The target is the C-type lysozyme inhibitor domain-containing protein of Salipiger sp. IMCC34102.

Target sequence: MRFSLIVAVTTAFGTAVSADPSFLLDLDARDVTVSTVDYACGEDERIAVEYVNFDTNMLALMPVDGVPRVFVNVLSGSGARYVSGPYEWWSKGDGATLTDLTKDEAAVECTAVDR

Starting antibody Fv, numbered sequentially along each chain: VH: EVQLQESGPSLVKPSQTLSLTCSVTGDSVKKHAWSWIRKFPGNKLEYMGYIKKDGYTKYHPSLKSRISITRDTSKNQYYLQLNSVTTEDTATYYCASMSTFVWGAGTTVTVSS VL: DIVLTQSPATLSVTPGDSVSLSCRASQSVHRNLHWYQQKSHESPRLLIKYADERMSGIPSRFSGSGSGTDFTLSINSVETEDFGMYFCQQLYLFPYTFGGGTKLEIK

A model of the two together, with the target as the first chain:
């Protein structure tokens, strides 16, 4: 049995791409629906939310405090509910709220801006 | 209606801490978000960071280790502190309202020995 | 970081001329692009917010257009008080950034 074969195989193949996901979605190759809604939030902020739908995936993409986040749709009894880490985005009609679920603070109220 | 005015030293020595005050009139510091912006020689503008009404701060990554933005709601003021300055920190410093987009007049700070 | 590239760097005109100033973003900022004027020894003044919303008190000869990556500030019939620096700013993704500016100067 070749001892050098075991070392060479494990170092050559096993360590190459541990940071890359093995499951990749190529959005350019799919039927993707994108719609953008601008929201007026709180007293003085505008947030552009991109709703991205493809296959069974429903995403909301938006910045929170200037940081881009992917929100994933989850079950809701009313409206559409999306989550990203500590944040919840809930939308219904022209209304929406952004909530930090780790804080005892009121949700930020948002309203769609027609343009 | 909202007016902002920067104050502080015009000359700071390298390695010292730059401390600036923004005095706000016509609005309440605790009700809004407020920022610091600086303009270098040659007209390059840099958004240094902000403080939100809940006290959350966010800082430019290149300044994160040496910048602090704080406020005093009883004085209706907010502050910039920039540690360990070098001559590259020579700039005109502005405070600004994120809600009304109003800027202060600016204060020029030279970092020189 | 989102880079905003303004062109031209300097624009020399005679009062009465009409001009267009360009701001291009390295990636989409949607409509979260704002235009400022700064005259010598003055603070910046917001002219246009969210690409095309002219601020109260700003003359109607100023207008903004664009979305995504390409934005334009237009000044119809430049007046003598319009000379100075013009900056674009994005407030979409942190760190928020400014363009390098366009100097509008008398010919």
């Amino acid at each position: 049995m070749r001892f050098s074969l075991i070392v060479a195989v494990t170092t050559a193949f096993g360590t190459a791409v541990s940071a890359d996901p093995s499951f990749l979605l190529d959005l350019d190759a799919r039927d993707v629906t994108v719609s953008t809604v601008d929201y007026a939030c709180g007293e003085d902020e505008r947030i552009a939310v991109e709703y991205v739908n493809f296959d069974t995936n429903m995403l909301a993409l938006m910045p929170v405090d200037g940081v881009p986040r992917v929100f994933v749709n989850v079950l809701s009894g009313s409206g559409a509910r999306y989550v990203s880490g500590p944040y919840e985005w809930w939308s219904k009609g022209d209304g929406a709220t952004l909530t930090d679920l780790t804080k005892d603070e009121a949700a930020v109220e948002c309203t769609a801006v027609d343009r | 209606e909202v007016q902002l005015q920067e104050s502080g030293p015009s000359l700071v020595k390298p390695s010292q801490t730059l401390s600036l005050t923004c005095s706000v009139t016509g609005d309440s510091v605790k009700k809004h978000a407020w920022s610091w912006i600086r303009k270098f020689p040659g007209n390059k503008l840099e958004y240094m960071g902000y403080i939100k009404k809940d006290g959350y701060t966010k800082y430019h990554p290149s300044l994160k280790s040496r910048i602090s933005i704080t406020r005093d709601t009883s004085k209706n003021q907010y502050y910039l502190q920039l540690n360990s300055v070098t001559t590259e920190d020579t700039a005109t410093y502005y405070c600004a309202s994120m809600s009304t987009f109003v800027w202060g007049a600016g204060t020029t700070v030279t970092v020189s020995s | 970081d989102i880079v905003l590239t303004q062109s031209p760097a300097t624009l020399s005109v005679t009062p009465g001329d009409s001009v267009s100033l360009s701001c291009r973003a390295s990636q989409s900022v949607h409509r979260n692009l704002h235009w400022y004027q700064q005259k010598s020894h003055e603070s910046p003044r917001l002219l246009i917010k969210y690409a095309d919303e002219r601020m109260s008190g700003i003359p109607s000869r100023f207008s903004g257009s664009g979305s995504g990556t390409d934005f334009t500030l237009s000044i119809n019939s430049v007046e003598t008080e319009d000379f100075g620096m013009y900056f674009c700013q994005q407030l979409y993704l942190f760190p928020y950034t400014f363009g390098g500016g366009t100097k509008l100067e008398i010919k």

All structures and binding outcomes here are computed predictions, not laboratory measurements.

Q: What happens with VL Tyr50Trp/Tyr92Phe, in CDR-L2 and CDR-L3?

A: Computed binding drops sharply against the starting design, our reference. Tyr50 rested against target Arg46, and Tyr92 against target Pro63. Both replacements stay aromatic, yet the mutant has no reliable placement, and neither can be blamed alone.

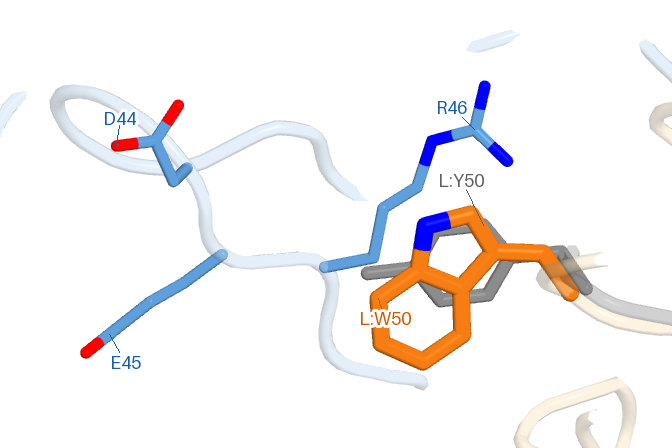
VL Tyr50Trp near target Asp44, Glu45 and Arg46, with the old side chain gray, the new one orange and the target blue. Dashes in these pictures mark polar contacts in a single prediction; the text counts only contacts that most of the models share.

Q: How does VH Lys31Tyr/VL Arg31Leu, in each chain's first CDR, fare?

A: Computed binding goes down. The lysine only grazed target Glu43, and the arginine target Asp38. Removing positive charges near these acids might matter, but the mutant's position is too uncertain to tell.

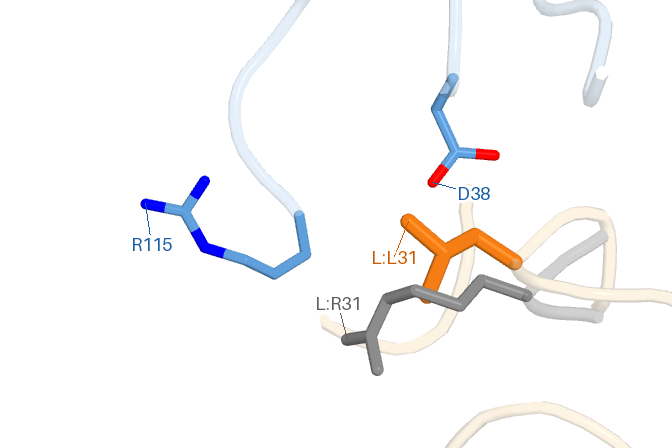
VL Arg31Leu with target Asp38 and Arg115.

Q: What about VL Asn32Phe/Phe94Tyr, in CDR-L1 and CDR-L3?

A: Computed binding holds level, and the reference stays. Asn32 hardly reached target Arg46, whereas phenylalanine lies against Arg46, Ile47 and Ala48. Tyr94 keeps the packing and backbone hydrogen bond with target Gly66. The added contact brings this pair no net benefit.

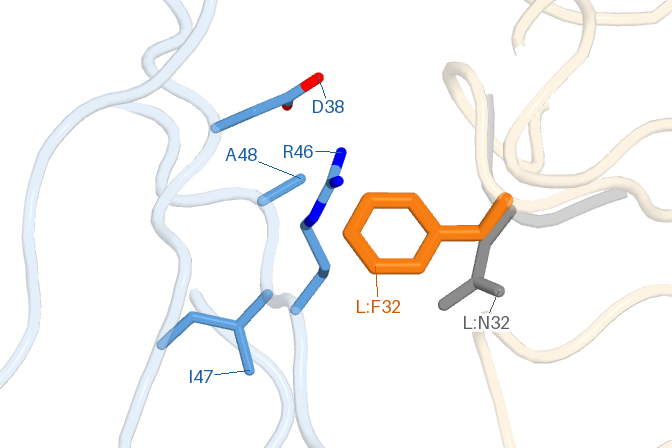
VL Asn32Phe with target Arg46, Ile47 and Ala48.

Q: What does VH His32Ala do in CDR-H1?

A: It leaves computed binding about the same. The histidine's hydrogen bond to target Glu43 disappears, as does the contact between VH Lys58 and target Asp65. Both seem dispensable here, but the mutant is not kept.

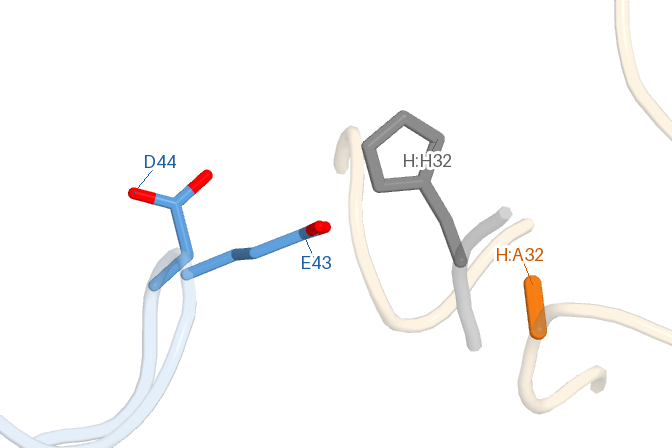
VH His32Ala with target Glu43 and Asp44.

Q: And VL Asn32Glu, in CDR-L1?

A: Computed binding falls steeply. Asparagine sat at the edge of target Arg46, so a salt bridge might seem possible, but no dependable complex emerges. Perhaps a carboxylate is costly to bury beside the target's nonpolar Ile47 and Ala48.

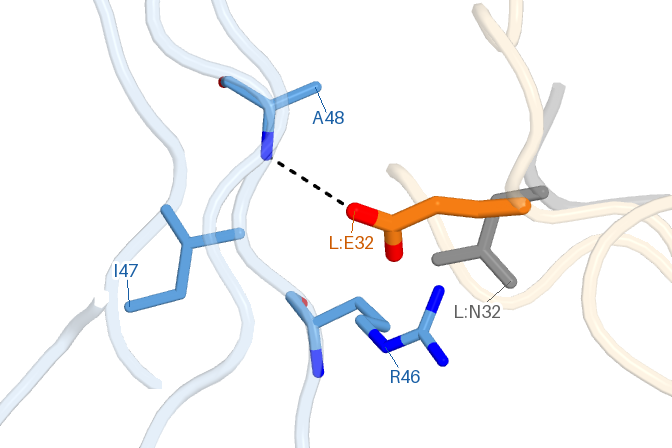
VL Asn32Glu with target Arg46, Ile47 and Ala48.

Q: What follows from VL Tyr96Leu, in CDR-L3?

A: Computed binding goes far down, and the mutant finds no convincing pose. Tyrosine only brushed target Asp65 and Gly66, too little to explain the loss. Its ring may support the surrounding loops.

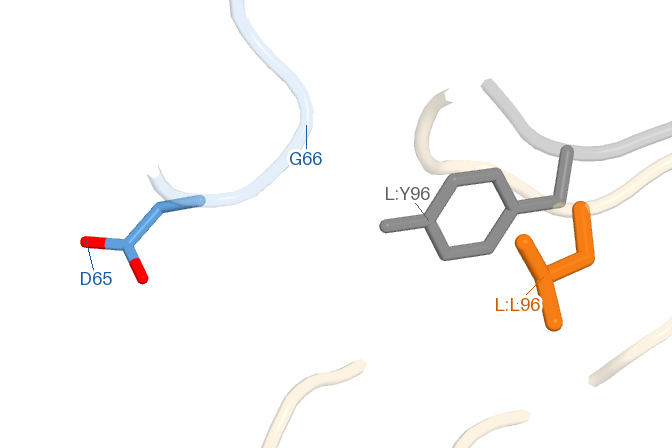
VL Tyr96Leu with target Asp65 and Gly66.

Q: How about VH Lys31Asn/VL Tyr96Ser, in CDR-H1 and CDR-L3?

A: Down goes computed binding. The old residues made marginal contacts, lysine with target Glu43 and tyrosine with target Asp65 and Gly66, and the mutant cannot be placed with confidence. The result fits a need for the ring at VL 96, though the two replacements cannot be separated.

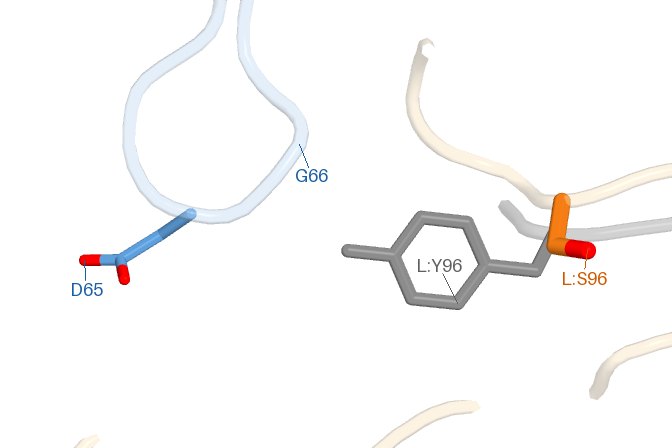
VL Tyr96Ser with target Asp65 and Gly66.

Q: What comes of VH Tyr50Arg, in CDR-H2?

A: Computed binding goes up, and this mutant becomes the reference. Tyrosine scarcely met target Asp65, while arginine forms a salt bridge with it. VH Lys58 gains a hydrogen bond to that aspartate's backbone as VH Tyr56 loses contact. A long, positive side chain appears to suit this acidic loop.

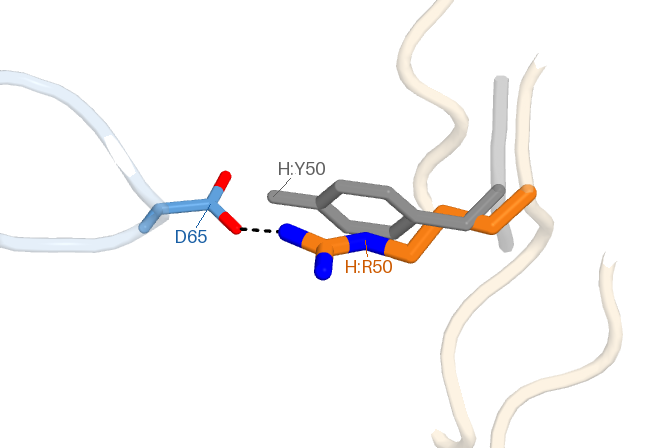
VH Tyr50Arg with target Asp65.

Q: What does VL Asn32Leu bring to CDR-L1?

A: Computed binding rises, and the replacement is carried forward. Where asparagine skimmed target Arg46, leucine nestles against Arg46 and Ile47. VL His30 also reaches target Thr36, while VH Ser99 leaves target Asp44. A medium-sized hydrophobic residue probably fits this strand well, given that glutamate was harmful and the pair containing phenylalanine was neutral.

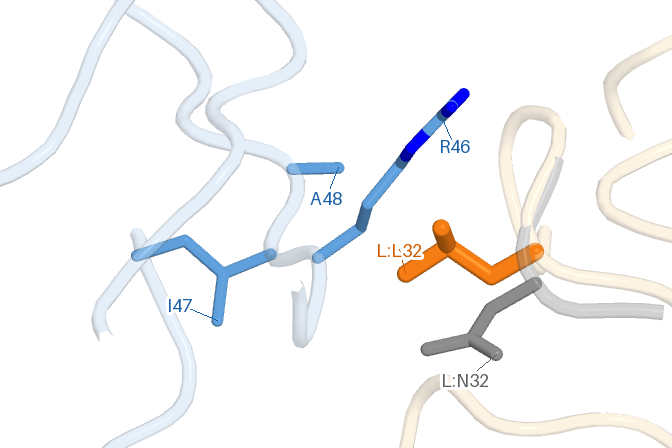
VL Asn32Leu with target Arg46, Ile47 and Ala48.

Q: What about its neighbor, with VL Arg31Tyr?

A: Computed binding goes down. In the reference, Arg31 lies against target Arg115 despite their like charges. Tyrosine keeps that contact without the repulsion, and VL Tyr50 gains a hydrogen bond involving backbone with Arg115. However, VL His30 loses target Thr36, so the ring may displace the loop.

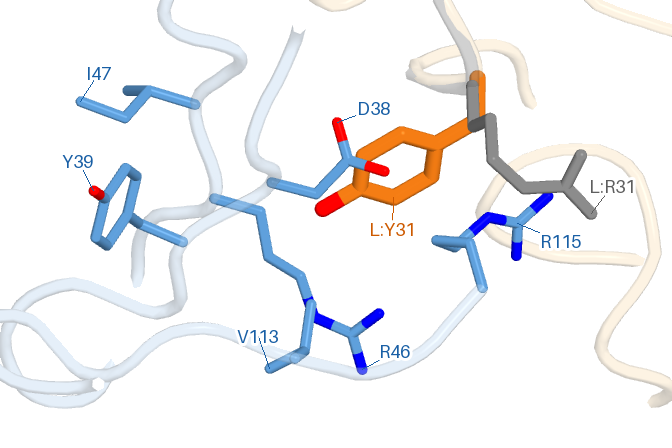
VL Arg31Tyr with target Asp38, Arg46 and Arg115.

Q: How does VL Tyr50Lys, in CDR-L2, turn out?

A: Computed binding drops a long way. Tyrosine lay against target Arg46, but lysine hydrogen-bonds to target Thr111 in a different binding pose. Losing the ring and bringing positive charge toward Arg46 plausibly unsettles the original arrangement.

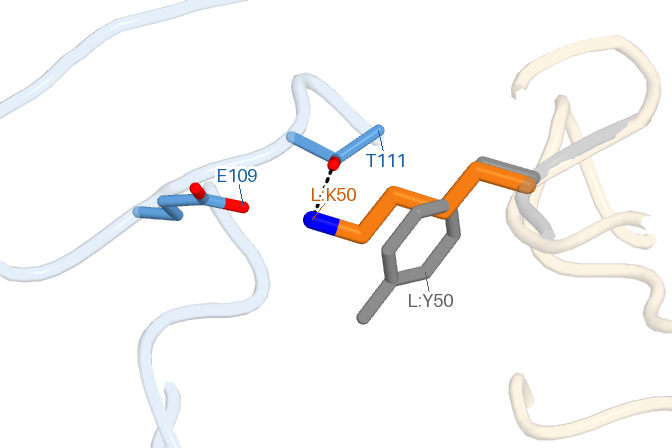
VL Tyr50Lys with target Glu109 and Thr111, the old binder overlaid on the new pose.

Q: And VL Met55Leu, also in CDR-L2?

A: Computed binding hardly moves, so the reference stands. Neither side chain makes lasting contact with the target. A salt bridge between VL Asp52 and target Arg115 is lost at no evident cost.

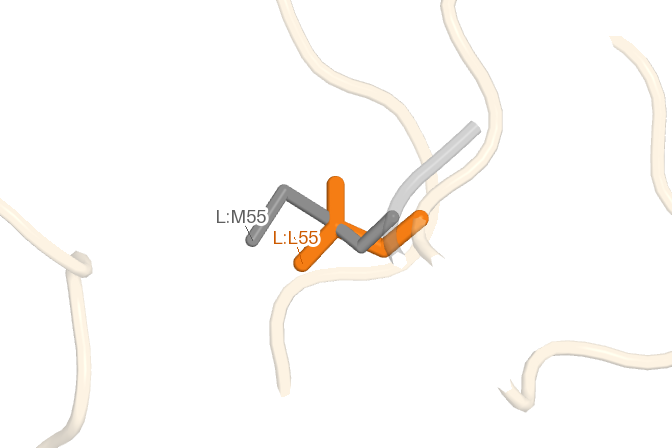
VL Met55Leu, with no target residue close enough to draw.

Q: What happens with VL Arg31Ser, in CDR-L1?

A: Computed binding is essentially unchanged, and the replacement is dropped. Serine gives up both the packing and the repulsion at target Arg115 and just brushes target Asp38, while VH Asp54 comes near the like-charged target Glu105. The position evidently tolerates a small polar residue better than tyrosine.

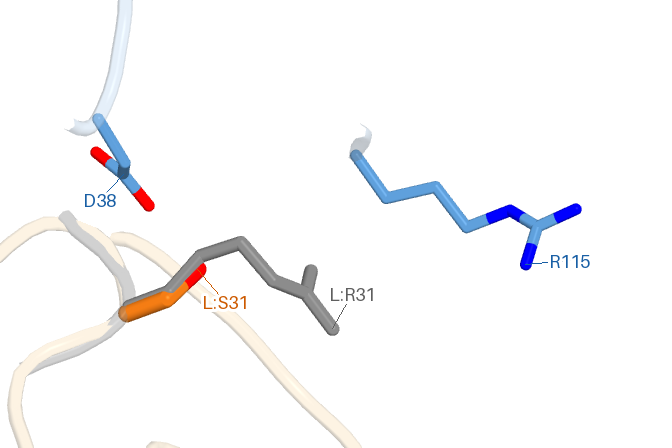
VL Arg31Ser with target Asp38 and Arg115.

Q: What does VH Tyr56Asp do in CDR-H2?

A: Computed binding stays about level, and the reference remains. Tyr56 no longer had a steady contact. Aspartate puts negative charge near target Asp65, and VH Lys58 loses its hydrogen bond there. The contacts do not explain why this is tolerated.

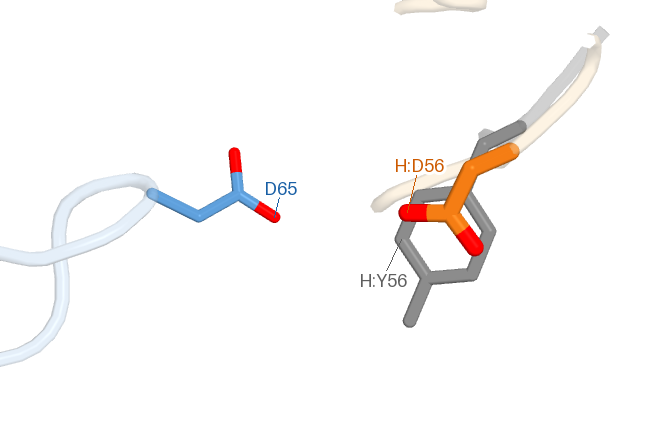
VH Tyr56Asp with target Asp65.

Q: What results from VH Met98Arg/VL Phe94Ala, in each chain's third CDR?

A: Computed binding goes up, and both replacements enter the reference. Methionine had no stable contact, whereas Arg98 forms a salt bridge with target Glu45. VH Arg50 now pairs with Glu45 too, and VH His32 presses against target Glu43. Ala94 retains the packing and hydrogen bond with target Gly66, a backbone bond that needs no ring. The VH Lys58 hydrogen bond to target Asp65 and the VL Asp52 bridge to target Arg115 are lost. The new charge pairing is a plausible cause, but neither replacement is tested alone.

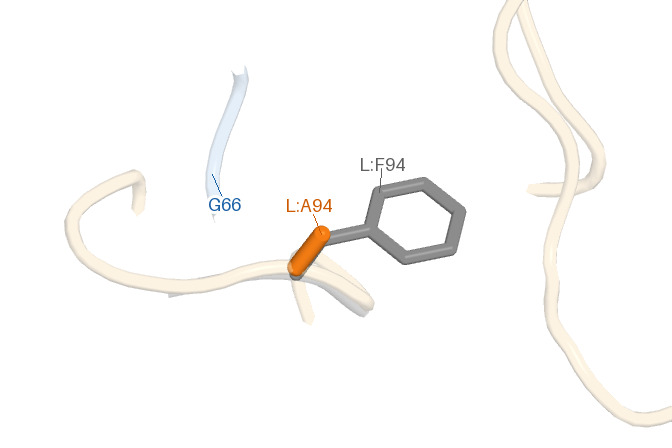
VL Phe94Ala with target Gly66.

Q: How does VH Ser99Arg/VL Arg31Tyr, in CDR-H3 and CDR-L1, compare?

A: Computed binding declines. Serine sat against target Glu43, which arginine only grazes. Tyr31 keeps contact with target Arg115, which gains salt bridges from VL Asp52 and Glu53. Yet VH Arg50 loses target Glu45, VH His32 its packing on target Glu43, and VL His30 target Thr36. Tyr31 was already unfavorable alone, so the share due to Arg99 is unclear.

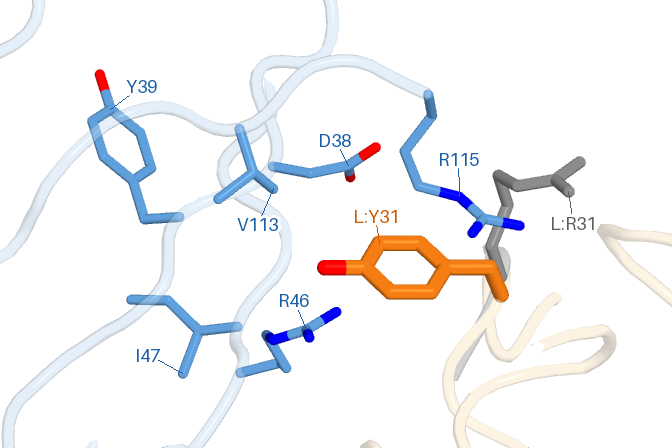
VL Arg31Tyr with target Asp38, Arg46 and Arg115.

The best design carries VH Tyr50Arg/Met98Arg and VL Asn32Leu/Phe94Ala. Its computed binding is far above that of the start, and its interface is predicted with confidence.

Final sequence: VH: EVQLQESGPSLVKPSQTLSLTCSVTGDSVKKHAWSWIRKFPGNKLEYMGRIKKDGYTKYHPSLKSRISITRDTSKNQYYLQLNSVTTEDTATYYCASRSTFVWGAGTTVTVSS VL: DIVLTQSPATLSVTPGDSVSLSCRASQSVHRLLHWYQQKSHESPRLLIKYADERMSGIPSRFSGSGSGTDFTLSINSVETEDFGMYFCQQLYLAPYTFGGGTKLEIK

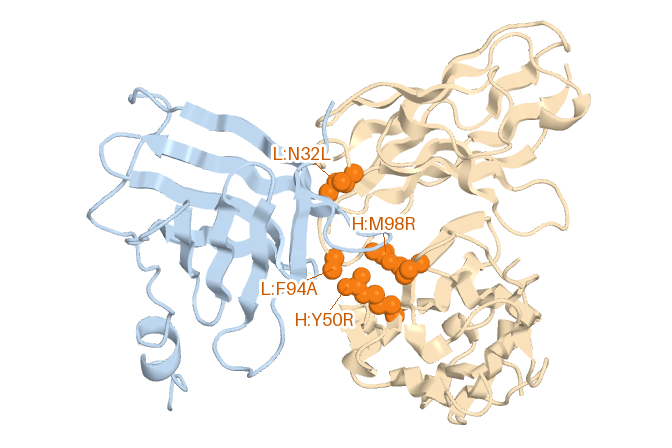
The whole final complex, with the target pale blue, the binder pale orange and the side chains that differ from the start as orange spheres.

The predictions favor positive charge aimed at the target's acidic loops: VH Arg50 and Lys52 at Asp65, and VH Arg50 and Arg98 at Glu45. Along the target strand from Arg46 to Ala48, they favor close packing, with leucine at VL 32 and tyrosine at VL 50, alongside the salt bridge from VL Glu53 to Arg46. VL Tyr92 and Leu93 cover the target's Pro63 and Pro68. VL 94 holds target Gly66 through its backbone and can be small, while VL 96 is best left as tyrosine.

The predictions disfavor glutamate at VL 32, lysine at VL 50, leucine at VL 96 and tyrosine at VL 31. Contacts with target Arg115 come and go without tracking computed binding, so they look less valuable than those at the acidic loops and the Arg46 strand.